# An antibody Fv against the mannose transporter EIIA domain

The binder covers a target surface made of a tryptophan-bearing loop, the helix after it and the edges of nearby strands. The target is the EIIA type-4 domain of the mannose-specific PTS EIIAB component from Escherichia coli O157:H7.

Target: TIAIVIGTHGWAAEQLLKTAEMLLGEQENVGWIDFVPGENAETLIEKYNAQLAKLDTTKGVLFLVDTWGGSPFNAASRIVVDKEHYEVIAGVNIPMLVETLMARDDDPSFDELVALAVETGRE

Starting Fv: VH: QVQLVESGGGVVQPGRSLRLSCAASGFTFSIRYMHWVRQAPGKGLEWVAVIDGKGSSTYSVDSVKGRFTISRDNSKNTLFLQMNSLRAEDTAVYYCAKNPGGGGGVAAMDVWGQGTTVTVSS VL: QSVLTQPPSVSAAPGQKVTISCSGSSSILALLDFSWYQQLPGTAPKLLIYDDDKRPSGIPDRFSGSKSGTSTTLGITGLQTGDEADYYCGTANSSSKTGVFGGGTKLTVL

Folding the sequences together gives this model.
Amino acid sequence: TIAIVIGTHGWAAEQLLKTAEMLLGEQENVGWIDFVPGENAETLIEKYNAQLAKLDTTKGVLFLVDTWGGSPFNAASRIVVDKEHYEVIAGVNIPMLVETLMARDDDPSFDELVALAVETGRE
Amino acid sequence: QVQLVESGGGVVQPGRSLRLSCAASGFTFSIRYMHWVRQAPGKGLEWVAVIDGKGSSTYSVDSVKGRFTISRDNSKNTLFLQMNSLRAEDTAVYYCAKNPGGGGGVAAMDVWGQGTTVTVSS
Amino acid sequence: QSVLTQPPSVSAAPGQKVTISCSGSSSILALLDFSWYQQLPGTAPKLLIYDDDKRPSGIPDRFSGSKSGTSTTLGITGLQTGDEADYYCGTANSSSKTGVFGGGTKLTVL
């Protein structure tokens, strides 16, 4: 499956995943990081990379983050810039996460999953 | 040695189109967010548009949405701004700028070109 | 989205310190990183500060940045006549996924 990593300000990322799992059942190949006081983009890159080391990234990685231009977005952007099938999308919420996880189970191409996530985040 | 050079500016009538180019050198162009910023005569800086390194995500300010399109050709290290349906208020110096890449957020811009002037006048 | 407000002008004598403020009303600005730019007359802008308080290579430490909540401040000590310029703050506009600049501040060194 395509790996998904959730990044948010504060402690929301884990709770978003738990809420989606309440609706969909346990999800494999999903990571998350929090962004807490005292951290910066460099520490977030380290936390993202630690999550990626635990995931199967062979089909690509999709970062879902809360705020465009915030530190979780900026850190993910630096990871994805030189990698094929790596992308970051801002505006994560429960509908976006649930729709993305459901579509992932249908074994889509990376580009198809990105397009869906962008569309659901705009709504 | 990092250099950005804009071209394509000129004097045009309202309703016409122009295409701006920004030639990039001295850095890995394909992995940098790139920006267009404009400055009307005697006025401050206004962000116009941004594009990611792959060219897959583009965004622009509301005042130009539907009229301006940012794009890039990574094989030629060139950034573009297609400006359609030009209006008098689009008169400005247009700068291209690159994201630092090794620090700063997506909205930070460390190297700027010298600018190209667009004048929209009847 | 939010307008970033800067004073239109500030002035001080050579050798003195000046601060330039930049603030906005939207609470989301507290989650974003600010940059500062110097624009000398007739030239393109130059990055002075990024990530609220970091200086790119080549920027002397008499330029400093700080952030508190939705407000950011550029500090310049040891003013020189060559510092006479327009100064802009900037940050992300998360709703439009672009940038936004303050209105700019003209610094005069008397």
């Amino acid at each position: 499956t395509i790996a998904i990593v959730i990044g948010t300000h504060g402690w929301a990322a884990e709770q978003l995943l738990k809420t989606a799992e309440m609706l969909l059942g346990e999800q494999e190949n999903v990571g998350w990081i929090d962004f807490v006081p005292g951290e910066n983009a460099e520490t977030l890159i380290e936390k993202y990379n630690a999550q990626l080391a635990k995931l199967d990234t062979t089909k690509g990685v999709l970062f879902l983050v809360d705020t465009w231009g915030g530190s979780p977005f900026n850190a993910a952007s630096r990871i994805v810039v030189d990698k094929e099938h790596y992308e970051v999308i801002a505006g994560v919420n429960i509908p976006m996460l649930v729709e993305t996880l459901m579509a992932r189970d249908d074994d889509p191409s990376f580009d198809e999953l990105v397009a869906l996530a962008v569309e659901t985040g705009r709504e | 040695q990092v250099q950005l050079v804009e071209s394509g500016g000129g004097v045009v009538q309202p309703g016409r189109s122009l295409r701006l180019s920004c030639a990039a050198s001295g850095f890995t162009f394909s992995i940098r967010y790139m920006h267009w910023v404009r400055q009307a005569p005697g006025k401050g800086l206004e962000w116009v548009a941004v594009i990611d390194g792959k060219g897959s995500s583009t965004y622009s300010v509301d005042s130009v949405k539907g009229r301006f399109t940012i794009s890039r050709d990574n094989s030629k290290n060139t950034l573009f701004l297609q400006m359609n349906s030009l209006r008098a208020e689009d008169t400005a110096v247009y700068y291209c700028a690159k994201n630092p890449g090794g620090g700063g957020g997506v909205a930070a811009m460390d190297v700027w070109g010298q600018g190209t002037t667009v004048t929209v006048s009847s | 989205q939010s307008v970033l407000t800067q004073p239109p002008s500030v002035s001080a004598a050579p050798g003195q310190k000046v601060t330039i403020s930049c603030s906005g009303s939207s609470s989301i600005l507290a989650l974003l990183d600010f940059s500062w730019y110097q624009q000398l007359p007739g030239t393109a802008p130059k990055l002075l500060i990024y990530d609220d308080d970091k200086r790119p290579s080549g920027i002397p430490d008499r330029f400093s940045g700080s952030k508190s909540g939705t407000s950011t401040t550029l500090g310049i000590t040891g003013l020189q006549t060559g510092d006479e310029a327009d100064y802009y703050c900037g940050t992300a506009n998360s709703s439009s996924k672009t940038g936004v600049f303050g209105g700019g501040t003209k610094l005069t060194v008397l």

All structures and binding outcomes here are computed, not measured. Numbering runs sequentially along each chain, rather than by an antibody scheme. Binder residues are marked VH or VL, and the rest are the target's. Each trial starts from the baseline, the best design so far.

## The Trp68 loop and the end of the helix

Trial 1 makes VL Lys97Gln in CDR-L3, where the lysine lies against target Trp68. The verdict is improved predicted binding, and the mutation joins the baseline. Glutamine keeps the packing and adds a hydrogen bond to Trp68. That bond does not persist in later models, so removing a charge beside the indole may matter as much.

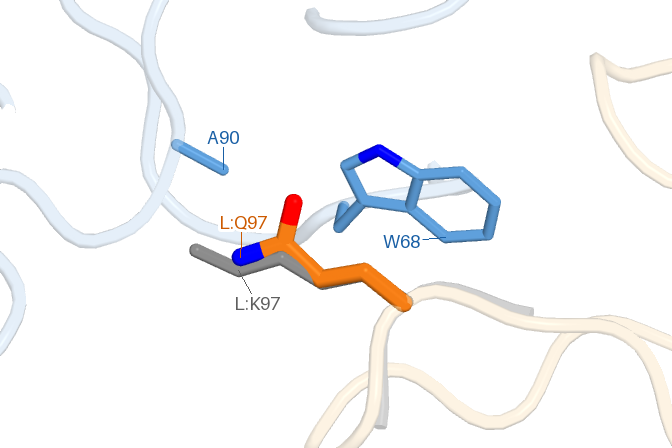
VL Lys97Gln near Trp68 and Ala90, with the old side chain gray, the new one orange and target residues blue. Dashes in these pictures mark polar contacts in a single prediction; the description keeps to bonds found in a majority of the models.

Trial 2 makes VH Ile31Asp in CDR-H1, replacing a side chain that rests on Val81 and Asp82. The modelled binder appears to hold the target more tightly, and this mutation also stays. The aspartate sits against Asp82 despite their like charges, but VH Gly53 and VH Lys54 gain main-chain hydrogen bonds to Val81, which VH Tyr33 now touches too. A smaller, polar residue probably lets CDR-H2 settle onto the helix end.

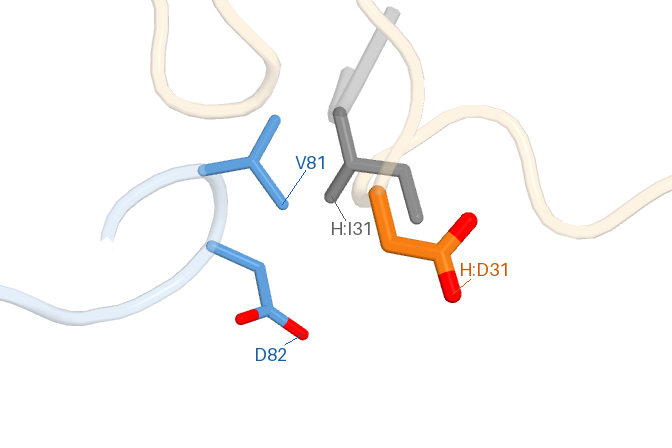
VH Ile31Asp beside Val81 and Asp82.

## Across the heavy- and light-chain contacts

Trial 3 is VH Tyr33Trp/VL Leu32Gln. The tyrosine hydrogen-bonds to Ser77 and leans on Ser77 and Val81, while the leucine covers Gly69. The pair has essentially no effect on predicted binding and is set aside. Tryptophan meets Phe73 and glutamine bonds to the Trp68 backbone, but losing both main-chain bonds to Val81 may offset this.

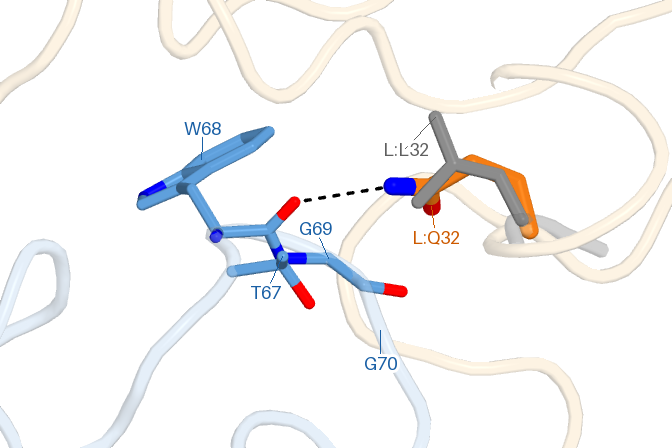
VL Leu32Gln beside the loop from Thr67 to Gly70.

Trial 4 is VH Ser57Gly/VL Thr98Tyr. The serine hydrogen-bonds to Glu87, and the threonine only grazes Trp68. With both mutations in place, the binder is predicted to fall far below the baseline. Glycine gives up the Glu87 bond, and tyrosine gains no real contact. The lost bond, a looser CDR-H2 or the added bulk could each be responsible.

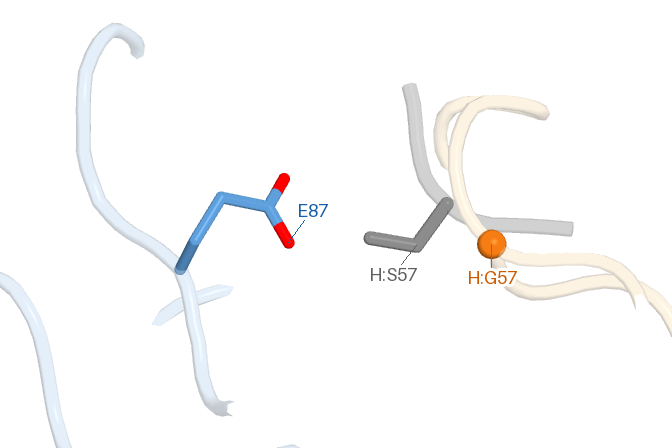
VH Ser57Gly beside Glu87.

Trial 5 takes VL Leu32Gln alone, again replacing the leucine over Gly69. Honestly, the prediction looks like a wash, so leucine stays. Glutamine bonds to the Trp68 backbone and still covers Gly69, but VH Tyr33 loses its packing and VH Gly53 its bond to Val81. A gain on the loop seems to cost contact on the helix.

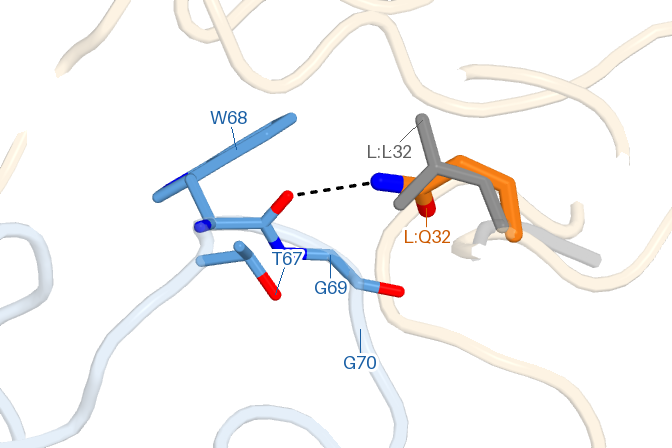
VL Leu32Gln with Thr67, Trp68, Gly69 and Gly70.

Trial 6, VL Leu32Gln/Asn93Asp, changes that same leucine and an asparagine that brushes Trp68. The computed verdict is roughly unchanged binding, and the baseline stands. Glutamine now bonds to the backbones of Trp68 and Gly70, while VL Ser94 loses its bond to Trp68, suggesting an exchange of hydrogen bonds with no net gain.

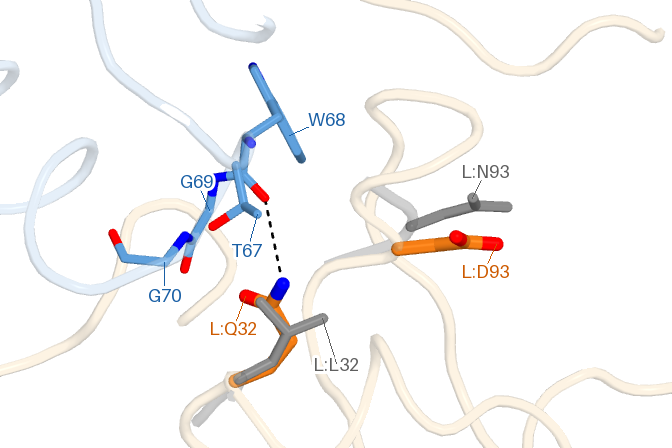
VL Leu32Gln/Asn93Asp by the loop from Thr67 to Gly70.

Trial 7 is VH Gly53Thr/VL Leu31Ser. The glycine makes a main-chain bond with Val81, and the leucine lies on His9. The pair weakens predicted binding. Threonine trades the Val81 bond for packing, while serine trades His9 packing for a hydrogen bond. Either exchange could be the costly one.

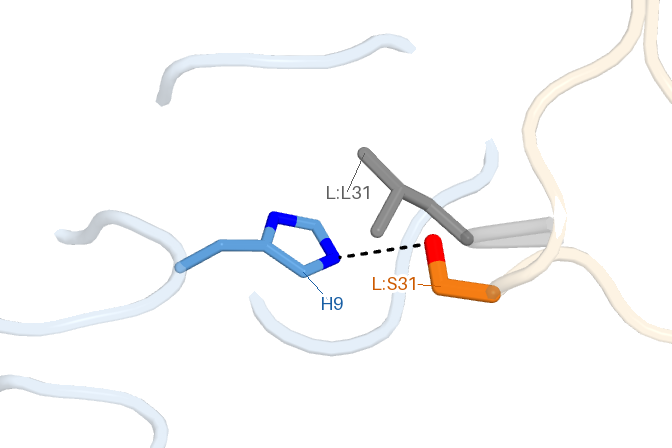
VL Leu31Ser beside His9.

Trial 8, VH Asp31Phe, replaces the aspartate pressed against Asp82. In the model, the binder appears to hold less tightly. The ring contacts Asp82 without charge repulsion, yet the three Val81 contacts gained in trial 2 disappear. As with isoleucine, hydrophobic bulk here seems to keep CDR-H2 from seating.

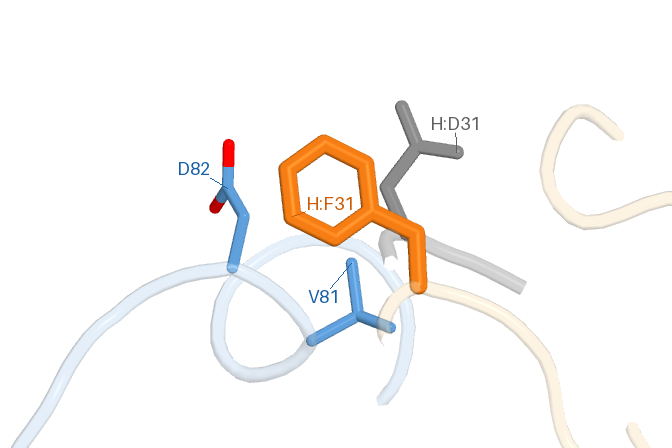
VH Asp31Phe beside Val81 and Asp82.

## CDR-L3 against Trp68

Trial 9 makes VL Gln97Pro, where glutamine rests on Trp68. With proline in place, the binder is expected to underperform the baseline badly. Proline still touches Trp68, but VH contacts with Ser77 and Val81 are lost. Its constrained backbone may reshape CDR-L3 and shift the whole Fv.

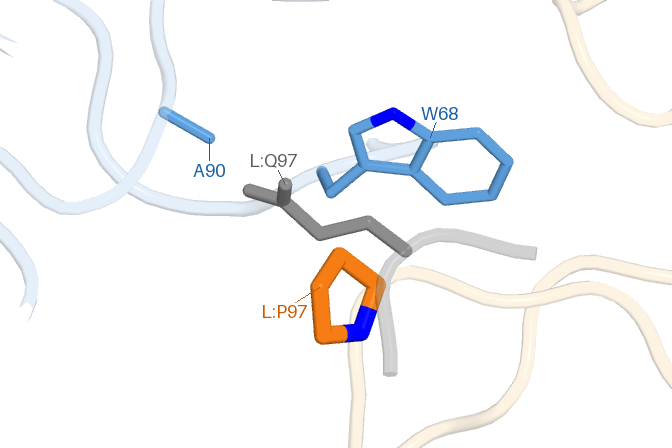
VL Gln97Pro near Trp68 and Ala90.

Trial 10 puts VL Gln97Tyr at the same Trp68 contact. This mutant looks like a step backward in the prediction. Tyrosine reaches both Trp68 and Ala90, but VH Tyr33 loses its packing on Ser77, and VH Arg32 approaches the like-charged Arg78. Accommodating the ring may strain the fit elsewhere.

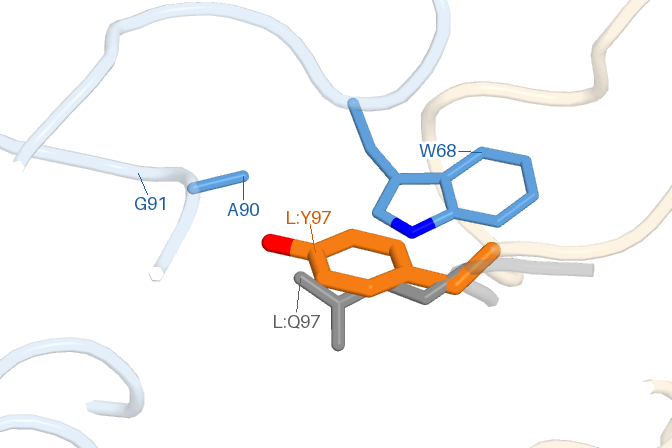
VL Gln97Tyr near Trp68, Ala90 and Gly91.

Trial 11 tries VL Gln97Ile, again opposite Trp68. The verdict is sharply reduced predicted binding. The complex cannot be modelled reliably, so there are no contacts to interpret. Possibly the loop cannot accept branching so near its backbone.

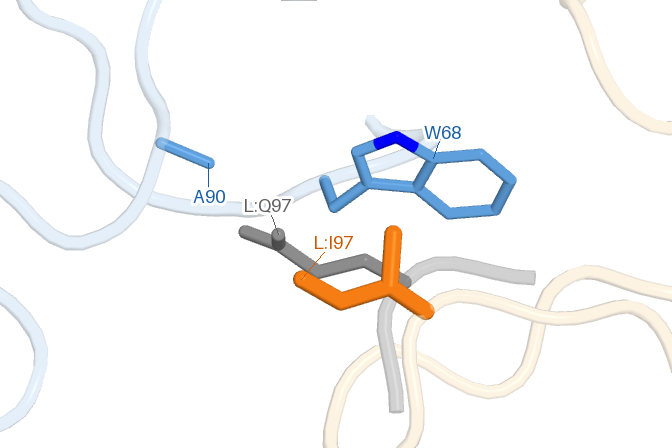
VL Gln97Ile with Trp68 and Ala90.

## The helix face and the interface rim

Trial 12, VH Tyr33Ile, removes the ring that bonds to Ser77 and lies across Ser77 and Val81. The modelled binder appears to hold about as tightly, and tyrosine is retained. Isoleucine scarcely reaches either residue, suggesting that the tyrosine's contacts contribute little.

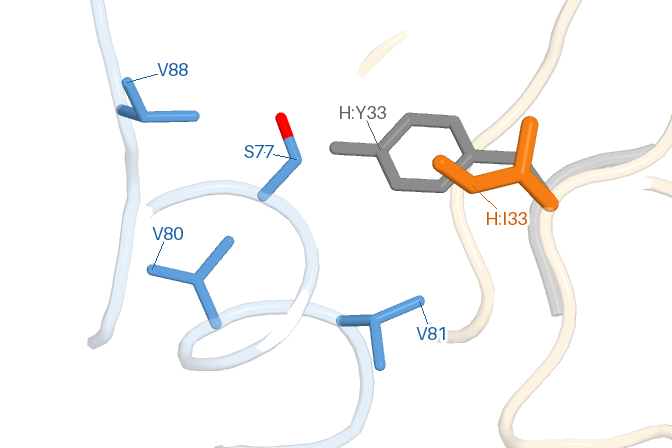
VH Tyr33Ile facing Ser77, Val80, Val81 and Val88.

Trial 13 is VL Asn93Val, at a position that only skims Trp68. The mutation weakens computed binding. Valine is equally peripheral, and hydrogen bonds even appear from VH Gly104 to Arg78 and from VL Gln97 to Arg122. The contacts do not explain the loss.

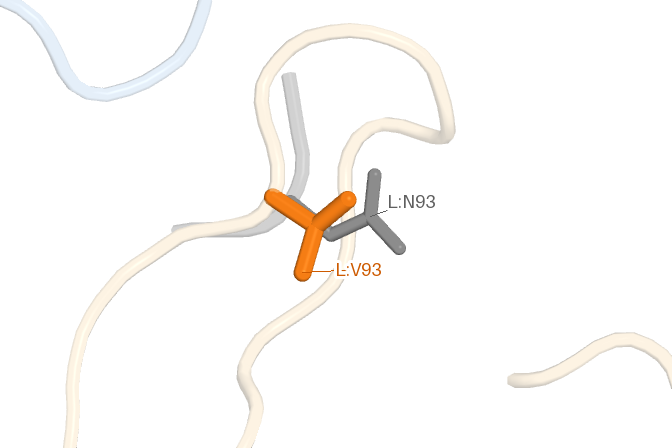
VL Asn93Val, with no target residue near enough to draw.

Trial 14 is VH Gly102Tyr/VL Gln97Pro. The glycine lies at the fringe of Glu42 and Arg78, and the glutamine against Trp68. With these in place, the binder is predicted to trail the baseline by a wide margin. The tyrosine's backbone bonds to Arg78 and proline keeps touching Trp68. Given trial 9, proline alone could account for the drop.

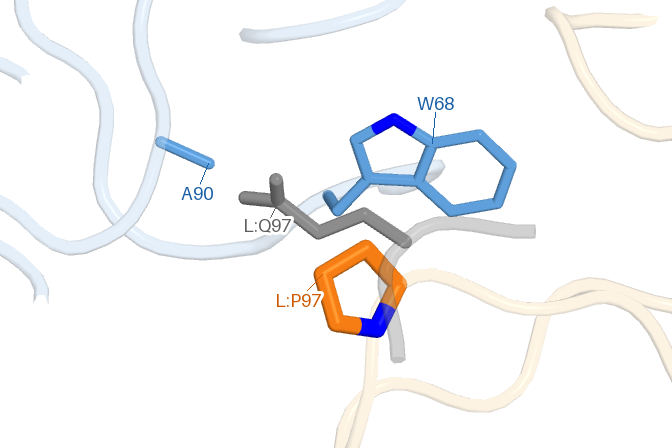
VL Gln97Pro, one of the paired mutations, beside Trp68 and Ala90.

Trial 15, VH Ser30Pro/VL Gln97Pro, changes the same Trp68 contact and a serine that grazes Val81 and Asp82. Frankly, the prediction looks like a long step backward. VH Pro30 hardly meets Val81, VL Pro97 stays on Trp68, and VH Gly53 loses its Val81 bond. The VL proline is again the likely cause.

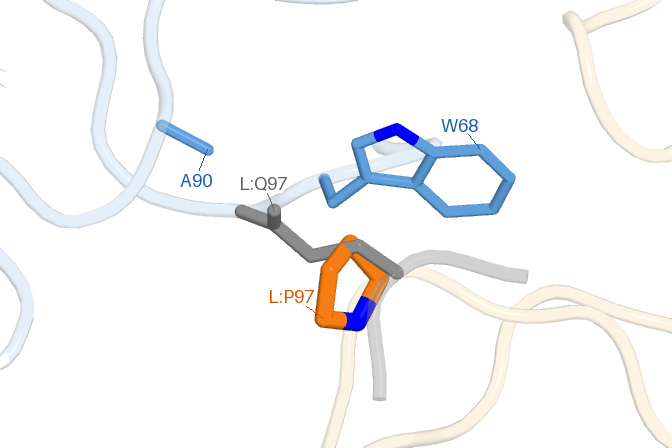
VL Gln97Pro with Trp68 and Ala90 alongside.

## CDR-H1 and CDR-H3 along the helix

Trial 16, VH Arg32Leu, replaces an arginine in marginal contact with Val81. The binder appears to hold less tightly in the model. Leucine is just as marginal, but its neighbours slip, VH Asp31 from Asp82 and VH Tyr33 from Val81. This position probably acts through the shape of CDR-H1.

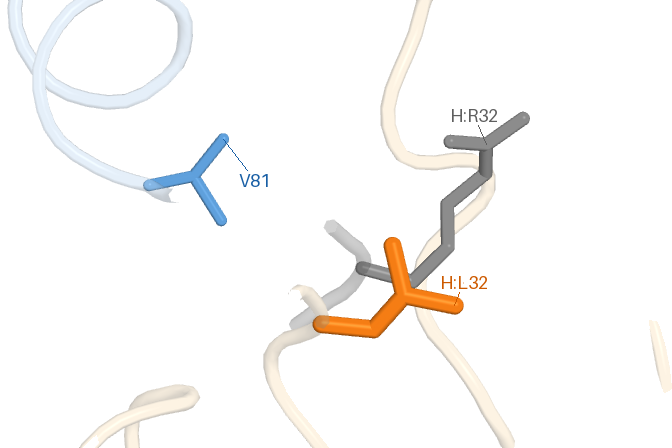
VH Arg32Leu near Val81.

Trial 17 is VH Arg32Ser/Val106Ile. The arginine brushes Val81, while the valine sits against Trp68 and Phe73 and bonds through its backbone to Asn74. The pair improves predicted binding and enters the baseline. Serine remains peripheral, isoleucine keeps all the valine's contacts, and VL Asp33 gains a hydrogen bond to Asn74. Isoleucine may fill the aromatic patch better, or serine may remove an awkward positive charge near Arg78. Neither mutation is tested alone.

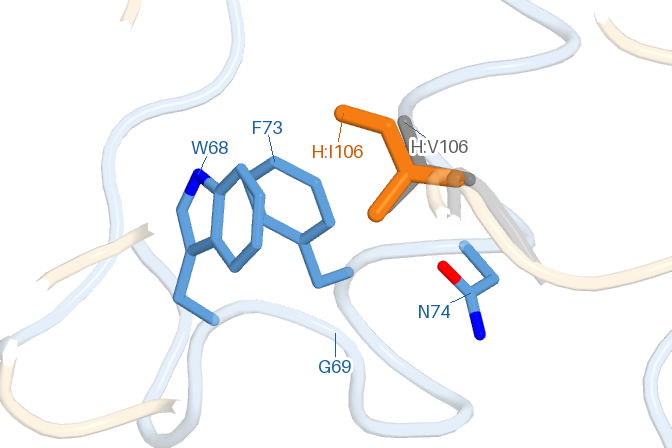
VH Val106Ile among Trp68, Gly69, Phe73 and Asn74.

Trial 18 makes VH Tyr33Trp, where the tyrosine now rests on Ser77 and Val81 without a hydrogen bond. With tryptophan in place, the binder is predicted to outbind the baseline, and the mutation is kept. Tryptophan preserves both contacts and bonds to the Ser77 backbone, presumably through its indole NH. In trial 3 it meets Phe73 instead, so its benefit seems to depend on the surrounding residues.

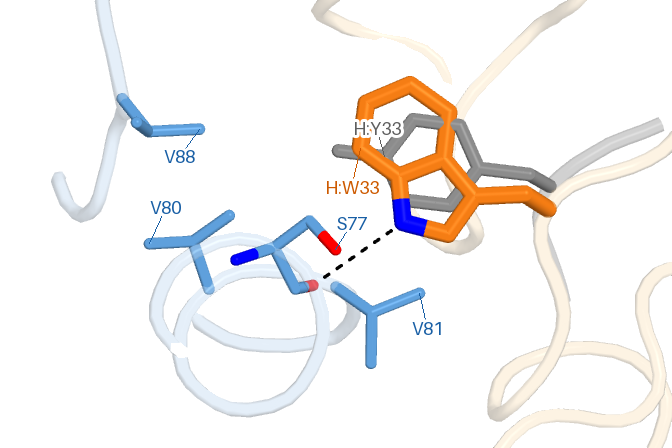
VH Tyr33Trp facing Ser77, Val80, Val81 and Val88.

## The whole interface

The best design carries VH Ile31Asp/Arg32Ser/Tyr33Trp/Val106Ile and VL Lys97Gln. Its interface is modelled with confidence, and its predicted binding is far better than that of the starting Fv.

Final Fv: VH: QVQLVESGGGVVQPGRSLRLSCAASGFTFSDSWMHWVRQAPGKGLEWVAVIDGKGSSTYSVDSVKGRFTISRDNSKNTLFLQMNSLRAEDTAVYYCAKNPGGGGGIAAMDVWGQGTTVTVSS VL: QSVLTQPPSVSAAPGQKVTISCSGSSSILALLDFSWYQQLPGTAPKLLIYDDDKRPSGIPDRFSGSKSGTSTTLGITGLQTGDEADYYCGTANSSSQTGVFGGGTKLTVL

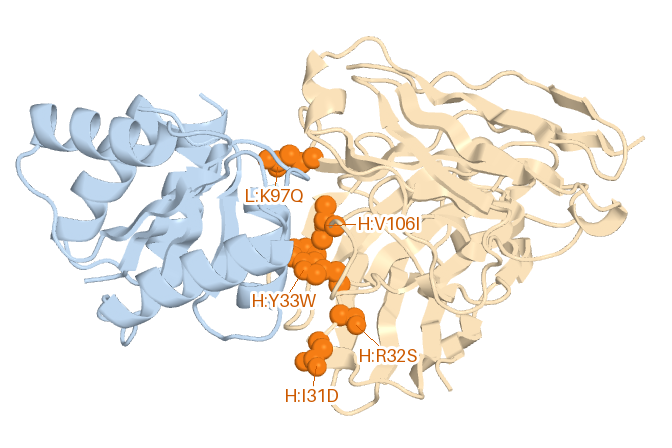
The final complex, with the target pale blue, the binder pale orange and the mutated side chains as orange spheres.

The predictions favor a binder that surrounds Trp68 while staying seated on the helix. Around Trp68, that means an aliphatic side chain at VH 106, supported by VH Tyr59, VL Ala92 and VL Ser94. At VL 97, flexible, neutral glutamine does best, while tyrosine and especially proline or isoleucine are to be avoided.

Along the helix, the models prefer tryptophan at VH 33 in the final setting, and a small polar residue rather than a bulky hydrophobe at VH 31. Serine is accepted at VH 32, where leucine costs predicted binding. CDR-H2 is best left intact, with VH Gly53 and VH Lys54 bonding to the Val81 backbone, and VH Lys54, VH Ser56 and VH Ser57 offering a positive charge and hydroxyls to Glu87. An added hydrogen bond, as at VL 32, brings no predicted gain when contacts elsewhere give way.